Designing a minibinder against an archaeal nitroreductase domain protein

The chemical problem at this site is a mixed surface: lysines and arginines lie alongside nonpolar side chains and exposed loop backbone, and a binder has to make up for the water it displaces from each polar group. The target is a nitroreductase domain-containing protein from a Nitrososphaerota archaeon, and the binder is a 66-residue minibinder with two helices. All structures and binding effects here are computed predictions, not measurements.

Target sequence: MELFEALRKRRAVRDFTEQAIPDDILMKLAYAARRAPTGGNTPYRRILVVNDRKRIRLIKQVSPGILGQPTALIVIFTDLEVTRELGKLGNVCATIDAGAAAENVALAATDLHLGACFTKSYSETGVKEILNIPDGYRTEVMLQLGYPRKDQPRSMRPREGADATYHNRFSRS

Starting binder: MELDEFEKEMMEYMEEMVESFSKRNDELFERAKNNEGIDEEERKVVEILKKDSPEIIKNSMEYFLF

Backbone model:
């Protein structure tokens, strides 16, 4: 798929079939996340791929933001020991970089005919307990993944043209 | 989409999110109470939910992402 076609087609998908995502496809999504930038080329970003059905069920139990039945999850999290050494700027960059990584996954998923949804509406404590992520890490965002159902009950459409674009200087008129 | 329509869709989504979460919690709590196929990992989840569910709901409403 061409890049601008993927940008146009990408949307939040929350309702999935039960079809499992092949491991090689999940690794392509992880690769897309790894290609996002990091501040100062610093190794603070971590990517955890979850396709175990029990892990997903337990994660859903602690995640108000999961309404459907994703068949995989990608959790993007930050090594806080590494970002602490970079100071305040490192912390801000890590969160921005996680958003970039998550969007790369969403675009790659669109190209691969998968549905994706960003989720922050979850218990960080719960997710970390279920996935054995220690206290020295912060979860930044989770992606719900799966093959989309054709009969979607509801989806929010992208708001095309809603954001104003300015040239050279901000203007109010 | 009008701003009013956007706000209505957001509120409906948030309500569905909270209802679904609460229903799943209640179902799990009943299984735990009756010892119906609850393993050690599920028991840890029950303890997290009993302690943190109000804060989880509050934070999810504050961190509205979609």
């Amino acid at each position: 798929m061409e890049l601008f076609e993927a940008l146009r087609k990408r949307r939040a998908v929350r309702d999935f079939t039960e079809q499992a995502i092949p491991d090689d496809i999940l690794m392509k999504l992880a690769y897309a996340a790894r290609r996002a930038p990091t501040g100062g080329n610093t190794p603070y970003r971590r990517i955890l791929v979850v396709n175990d059905r029990k892990r997903i069920r337990l994660i859903k139990q602690v995640s108000p933001g999961i309404l459907g039945q994703p068949t995989a999850l990608i959790v993007i999290f930050t090594d806080l020991e590494v970002t602490r050494e970079l100071g305040k700027l490192g912390n801000v960059c890590a969160t921005i970089d996680a958003g970039a990584a998550a969007e790369n996954v969403a675009l790659a998923a669109t190209d691969l005919h998968l549905g994706a949804c960003f989720t922050k509406s979850y218990s960080e404590t719960g997710v970390k307990e279920i996935l054995n992520i220690p206290d020295g890490y912060r979860t930044e965002v989770m992606l719900q993944l799966g093959y989309p159902r054709k009969d979607q009950p509801r989806s929010m459409r992208p708001r095309e043209g809603a954001d104003a674009t300015y040239h050279n200087r901000f203007s109010r008129s | 989409m009008e701003l009013d329509e956007f706000e209505k869709e957001m509120m409906e989504y948030m309500e569905e999110m909270v209802e679904s979460f609460s229903k799943r919690n209640d179902e799990l709590f009943e299984r735990a109470k009756n010892n119906e196929g609850i393993d050690e990992e599920e028991r840890k989840v029950v303890e997290i939910l009993k302690k943190d569910s109000p804060e989880i709901i509050k934070n999810s409403m504050e961190y509205f992402l979609f």

Each design is built from the best one so far, called the template. Changes are always in the binder, and target residues are labelled as such.

Design 1 changes Phe6 to Leu, Glu16 to His and Ile48 to Val. In the first helix, Phe6 rests on target Arg159 and Glu16 on target Leu67; in the second, Ile48 covers target Gly126 and Glu129. With the template as the baseline, these changes lower predicted affinity. His16 keeps its contact, but Leu6 only grazes target Arg157 and Val48 loses target Glu129, so reduced packing is a plausible cause.

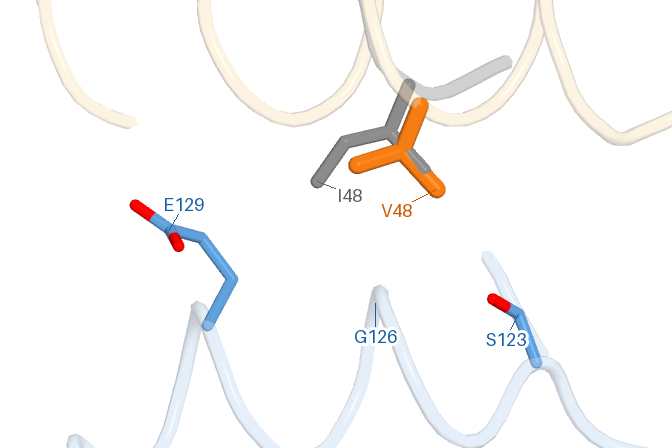
Ile48 to Val, with the old side chain gray, the new one orange, and target Ser123, Gly126 and Glu129 blue. Each close-up shows one of several predicted models, with close polar atoms joined by dashes; some don't hold up in repeat predictions, and the text doesn't count them.

Design 2 changes Met10 to Arg, Arg24 to Lys and Leu49 to Glu. Met10 touches target Met156, Arg24 hydrogen bonds to the backbone of target Lys60 and Ser63, and Leu49 sits on target Val62. Compared with the template, this produces much looser predicted binding. The binder cannot be placed reliably, perhaps because lysine cannot reproduce arginine's hydrogen bonds and glutamate suits a nonpolar contact poorly.

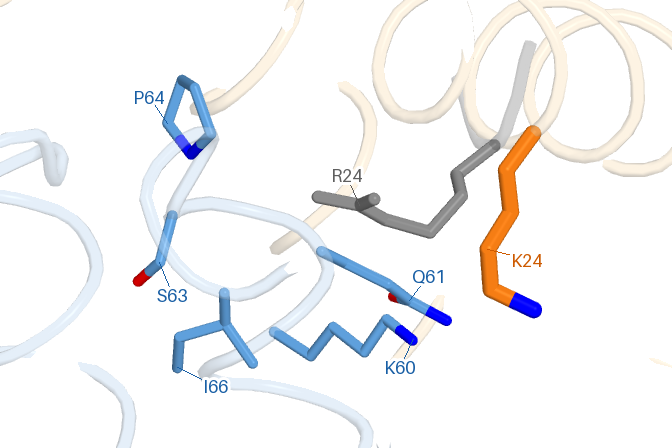
Arg24 to Lys, near target Lys60, Gln61 and Ser63.

Design 3 changes Met1 to Phe, Glu9 to Val and Leu49 to Gln. Met1 has no steady partner, Glu9 grazes target Met156, and Leu49 meets target Val62. Against the template, this binder shows a predicted loss of affinity. Gln49 adds a hydrogen bond to the backbone of target Gln61 and Val9 settles on target Met156, but binder Met10 and Ser60 lose their packing, which may outweigh the gains.

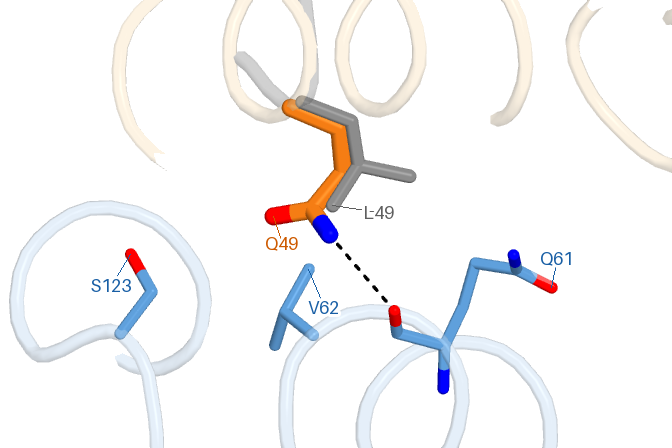
Leu49 to Gln, near target Gln61, Val62 and Ser123.

Design 4 changes Glu12, Arg24, Glu42 and Ile56 all to Gln. Glu12 has no steady partner, Arg24 holds the target backbone, Glu42 pairs with target Arg57, and Ile56 lies on target Pro64 and Ser123. Relative to the template, this sharply lowers predicted affinity. No dependable bound structure emerges; shortening Arg24 and making position 56 polar are both suspects.

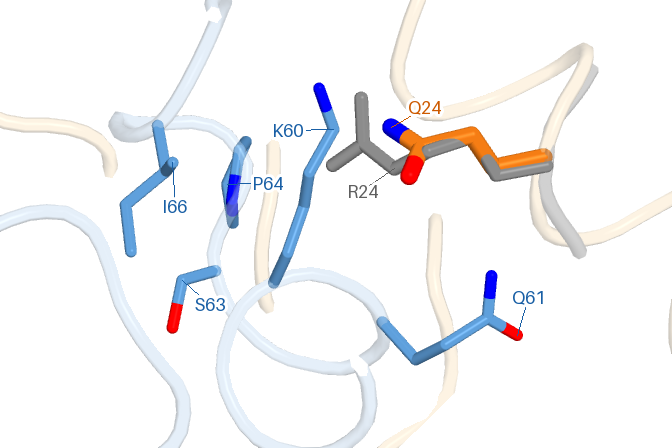
Arg24 to Gln, near target Lys60, Ser63 and Pro64.

Design 5 changes Ser60 to Ala in the second helix, and Leu65 to Pro and Phe66 to Tyr in the tail. Ser60 touches target Pro64 and Ser121, Leu65 touches target Lys120, and Phe66 brushes several residues, including target Arg14 and Phe118. Predicted binding is tighter than the template's, so all three carry forward. Ala60 keeps target Pro64 and Pro65 grazes target Arg14, while Tyr66 rests on target Phe118 and makes a backbone hydrogen bond with target Arg14. Alanine may steady the helix and proline the tail, though no change is tested alone.

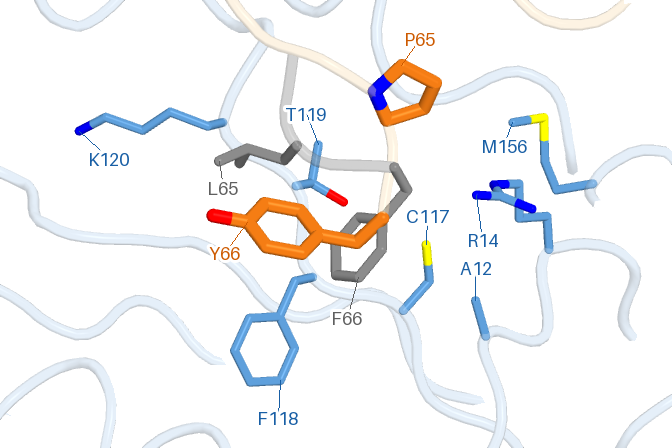
Phe66 to Tyr and Leu65 to Pro, near target Arg14, Phe118 and Lys120.

Design 6 changes Met17 to Glu, Ser20 to Gln, Phe21 to Leu and Asp52 to Asn. Met17 and Phe21 together cover target Val62, Pro64 and Leu67, while Ser20 grazes target Leu67 and Asp52 target Thr125. This binder shows a large predicted loss of affinity against the template. Its placement is uncertain, but putting a charge and a smaller side chain against that nonpolar patch probably hurts.

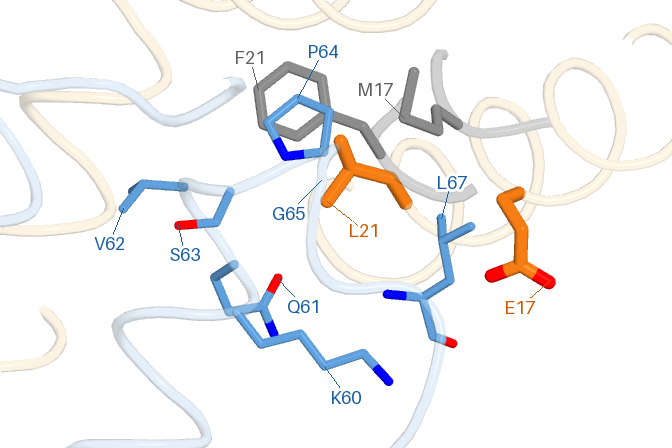
Phe21 to Leu and Met17 to Glu, near target Val62, Pro64 and Leu67.

Design 7 changes Arg24 to Ile, Leu28 to Ala and Lys44 to Phe. Arg24 bonds to the target backbone, Leu28 leans on target Gln61, and Lys44 forms a salt bridge with target Glu129. These changes drop predicted affinity far below the template's. There is no reliable complex to inspect, though neither isoleucine nor phenylalanine could supply the polar interactions they replace.

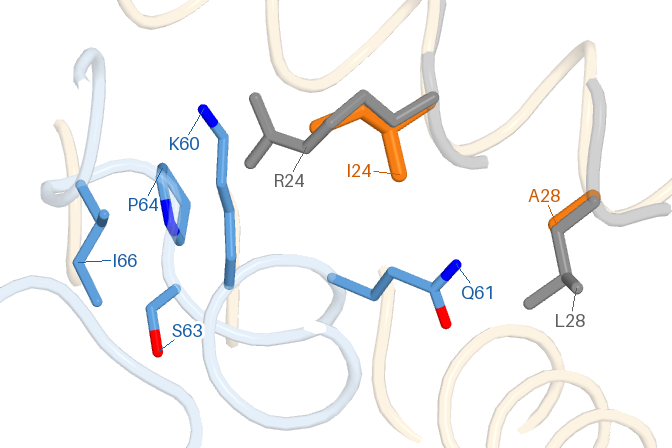
Arg24 to Ile and Leu28 to Ala, near target Lys60, Gln61 and Ser63.

Design 8 changes Tyr13 to Phe, Asn25 to Gln, Asp39 to Ala and Ile48 to Thr. Tyr13 hydrogen bonds to target Arg14, Asn25 grazes target Gln61, Asp39 in the connecting loop pairs with target Lys54, and Ile48 covers target Gly126 and Glu129. Compared with the template, predicted binding is much looser. Phe13 keeps its packing without the hydrogen bond, and Thr48 bonds to target Glu129. Salt bridges from binder positions 39, 41 and 42 disappear, which may contribute along with the lost isoleucine packing.

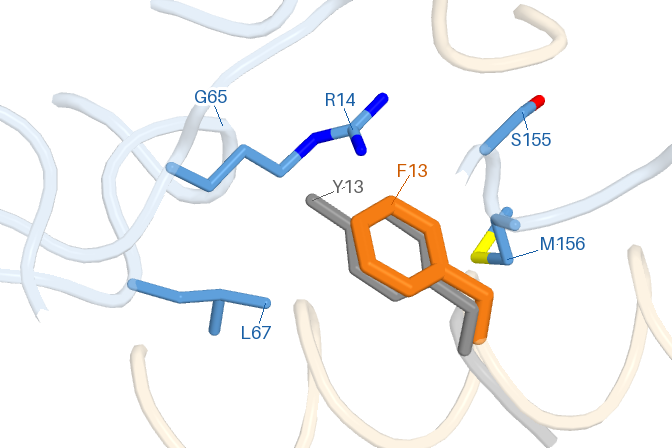
Tyr13 to Phe, near target Arg14, Leu67 and Met156.

Design 9 changes Met17 to Tyr, Ile56 to Leu and Ala60 to Leu, all at positions touching target Pro64. This binder shows essentially no change in predicted affinity, and the template stays. Tyr17 hydrogen bonds to target Arg14 and Leu56 adds target Tyr122, but positions 17 and 60 largely give up target Pro64. The gains and losses may cancel.

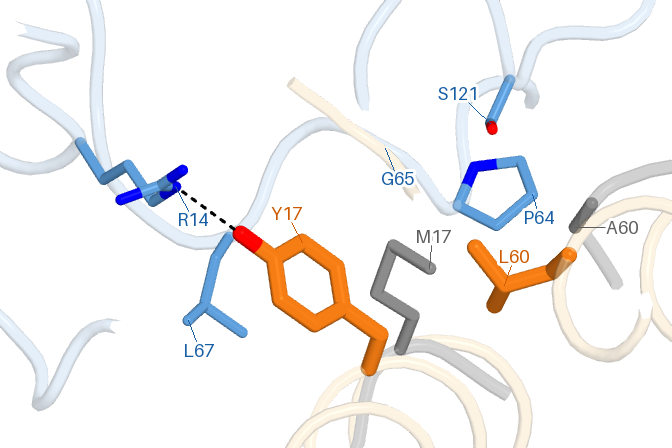
Met17 to Tyr and Ala60 to Leu, near target Arg14, Pro64 and Ser121.

Design 10 changes Tyr13 to Gly, Glu42 to Gln and Val45 to Ala. Tyr13 lies against target Arg14, Leu67 and Met156, Glu42 pairs with target Arg57, and Val45 touches target Gln61 and Ile130. With the template as the baseline, this greatly lowers predicted affinity. All three replacements make only glancing contact, and binder Tyr66 loses its hold too. New salt bridges elsewhere apparently cannot repay the missing bulk.

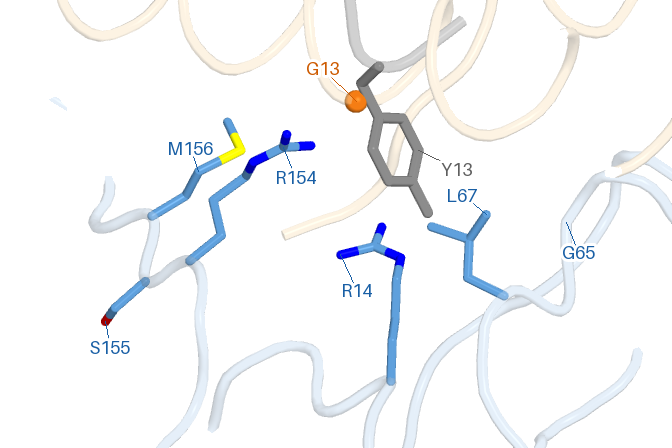
Tyr13 to Gly, near target Arg14, Leu67 and Arg154.

Design 11 changes Phe6 to Tyr, Tyr13 to Phe and Glu42 to Arg. In this template Phe6 only brushes the loop around target Arg159, Tyr13 bonds to target Arg14, and Glu42 pairs with target Arg57. Predicted binding is about equivalent, so the template stays. Tyr6 rests on target Arg159, Phe13 keeps its ring contacts, and Arg42 sits near the like charge of target Lys54. The lost hydrogen bond and salt bridge seem dispensable, although new contacts may be compensating.

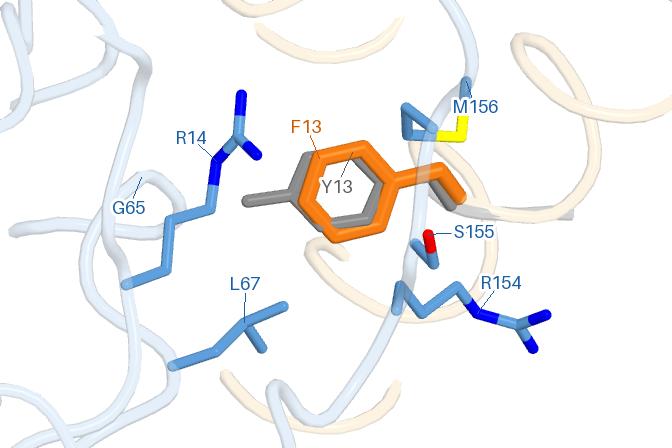
Tyr13 to Phe, near target Arg14, Arg154 and Met156.

Design 12 changes Phe21 to Leu, Glu41 to Asp and Ala60 to Phe. Phe21 spans target Val62 and Pro64, Glu41 pairs with target Lys54 and Arg55, and Ala60 touches target Pro64. Against the template, this binder shows a large predicted loss of affinity. Asp41 keeps the salt bridges and Phe60 its contact, but binder Leu21 and Leu49 both lose target Val62, and binder Arg24 and Tyr66 lose hydrogen bonding. The altered side-chain sizes may shift how the binder sits.

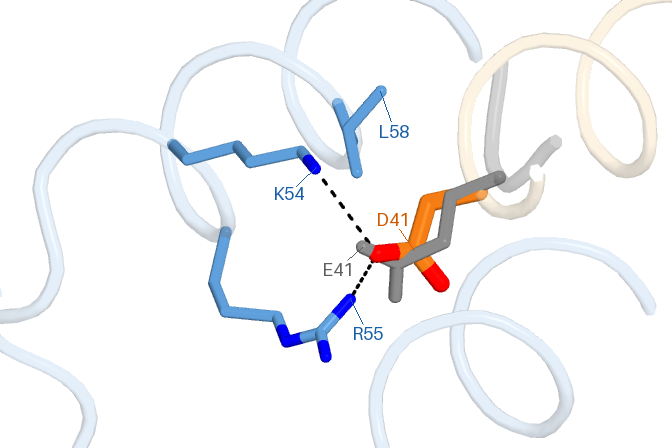
Glu41 to Asp, near target Lys54, Arg55 and Leu58.

Design 13 changes Phe6 to Leu, Met17 to Ile and Arg24 to Met. Phe6 grazes target Arg159, Met17 covers target Pro64 and Leu67, and Arg24 bonds to the target backbone. This lowers predicted affinity far below the template's. Leu6 and Ile17 both pack against the target, and Met24 still touches target Lys60 but makes no hydrogen bonds, which looks like the main cost.

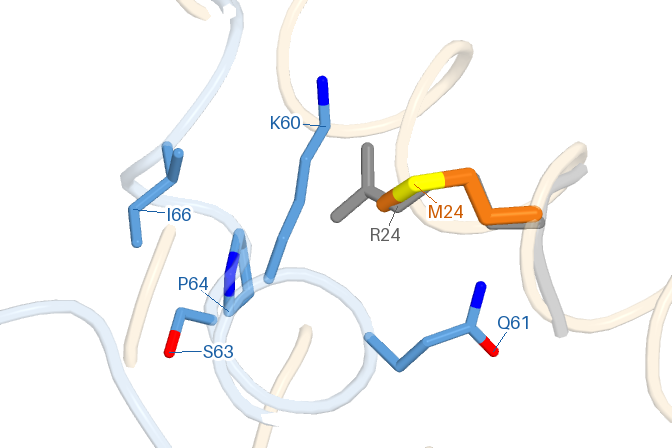
Arg24 to Met, near target Lys60, Gln61 and Ser63.

Design 14 changes Tyr13 to Trp, Met17 to Trp and Glu41 to Tyr. Tyr13 and Met17 share target Leu67, with Tyr13 also bonding to target Arg14, and Glu41 pairs with target Lys54 and Arg55. Compared with the template, this produces looser predicted binding. Trp17 packs broadly, but Trp13 retains only packing against target Arg14, and Tyr41 forms no salt bridges. The extra ring surface apparently does not cover those losses.

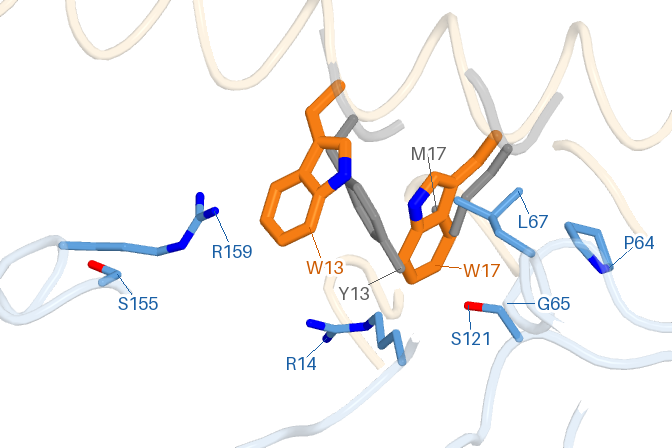
Met17 to Trp and Tyr13 to Trp, near target Arg14, Pro64 and Leu67.

Design 15 changes Met14 to Lys, Glu16 to Arg, Asn25 to Thr and Glu47 to Ala. Met14 and Glu47 have no steady partners, Glu16 rests on target Leu67, and Asn25 grazes target Gln61. This binder shows a predicted gain in affinity over the template, and all four changes carry forward. The new residues touch the target lightly at most. Binder Lys44 gains packing on target Glu129, and binder Tyr63 on target Ser121, but the contacts do not clearly explain the result.

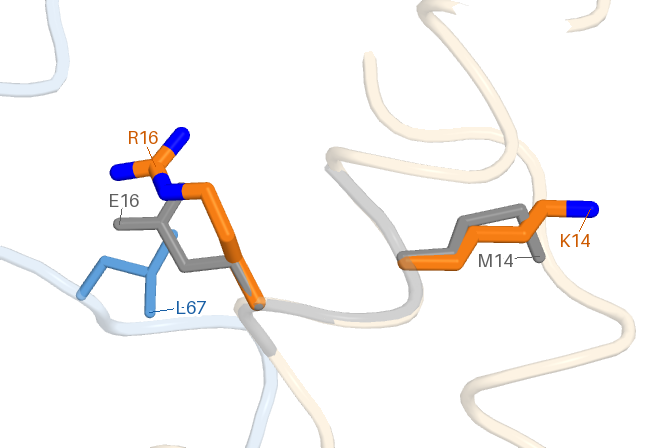
Glu16 to Arg and Met14 to Lys, shown with target Leu67.

Design 16 changes Glu9 to Ile, Phe21 to Tyr, Glu41 to Ile and Asp52 to His. Glu9 touches target Met156, Phe21 spans target Val62 and Pro64, Glu41 pairs with target Lys54 and Arg55, and Asp52 grazes target Thr125. Relative to the new template, this greatly lowers predicted affinity. Most contacts persist, but Ile41 trades the salt bridges for packing on target Leu58. That trade, or a hydroxyl on the nonpolar patch, could be responsible.

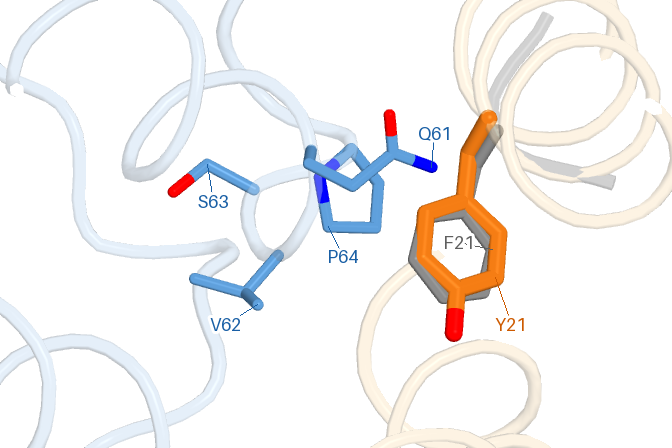
Phe21 to Tyr, near target Val62 and Pro64.

Design 17 changes Leu3 to Met, Arg24 to Tyr and Val45 to Ala. Leu3 lies on target Arg159, Arg24 holds the target backbone, and Val45 meets target Gln61 and Ile130. Predicted binding is much looser than the template's. No trustworthy placement results, plausibly because arginine's hydrogen bonds and valine's bulk go together.

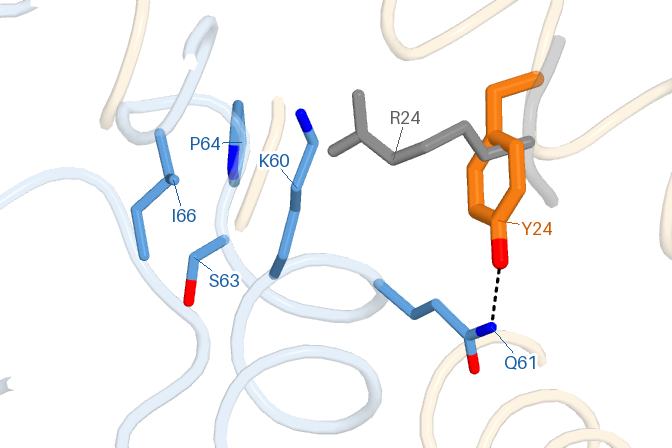
Arg24 to Tyr, near target Lys60, Gln61 and Ser63.

Design 18 changes Glu9 to Ser, Met10 to Phe, Arg16 to Met and Met17 to Phe. Glu9 and Met10 touch target Met156, Arg16 grazes target Leu67, and Met17 covers target Pro64 and Leu67. Against the template, this binder shows a predicted loss of affinity. Met16 and Phe17 both lie on target Leu67, but Ser9 and Phe10 leave target Met156, and binder Tyr13 loses its hydrogen bond, suggesting that this end of the helix sits less snugly.

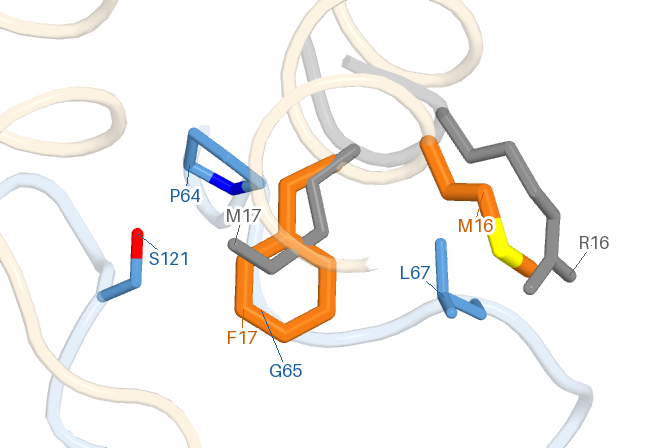
Met17 to Phe and Arg16 to Met, near target Pro64, Gly65 and Leu67.

The best overall is design 15, which combines Met14 to Lys, Glu16 to Arg, Asn25 to Thr and Glu47 to Ala with the earlier Ser60 to Ala, Leu65 to Pro and Phe66 to Tyr. It is predicted to bind far better than the start, with a confidently modelled interface.

Final binder: MELDEFEKEMMEYKERMVESFSKRTDELFERAKNNEGIDEEERKVVAILKKDSPEIIKNAMEYFPY

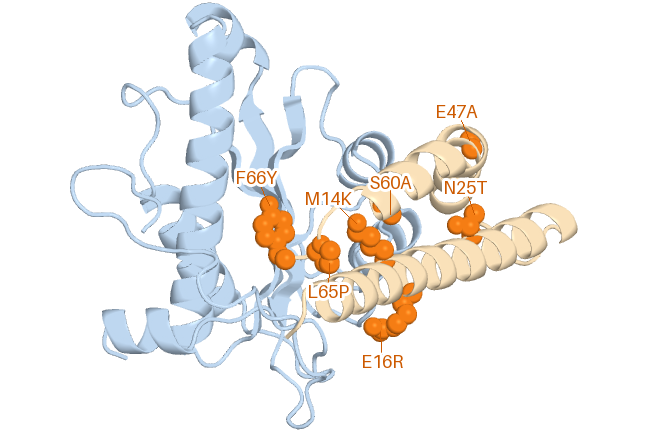
The final complex, with the target pale blue, the binder pale orange, and side chains that differ from the start as orange spheres.

Because the changes come in groups, the preferences at each position are inferences. The predictions favor nonpolar coverage of target Val62 and Pro64 by binder Phe21, Leu49 and an aliphatic residue at 56, with Met17 alongside. They favor binder Arg24 for bonding to the target backbone despite the nearby positive charge, since every design replacing it fares far worse. They also favor Tyr or Phe at binder position 13, the bulk of binder Val45 and Ile48, and acidic binder residues at 39 and 41 facing target Lys54 and Arg55. Near the tail, the favored combination is binder Ala60, Pro65 and Tyr66.

The things to avoid are polar groups on the central nonpolar patch, smaller side chains at positions 21, 45 and 48, and stripping the ring from position 13 or the charge from 41. Designs with bigger rings at 17 or 60 bring no predicted gain, whereas positions with little direct contact are worth varying.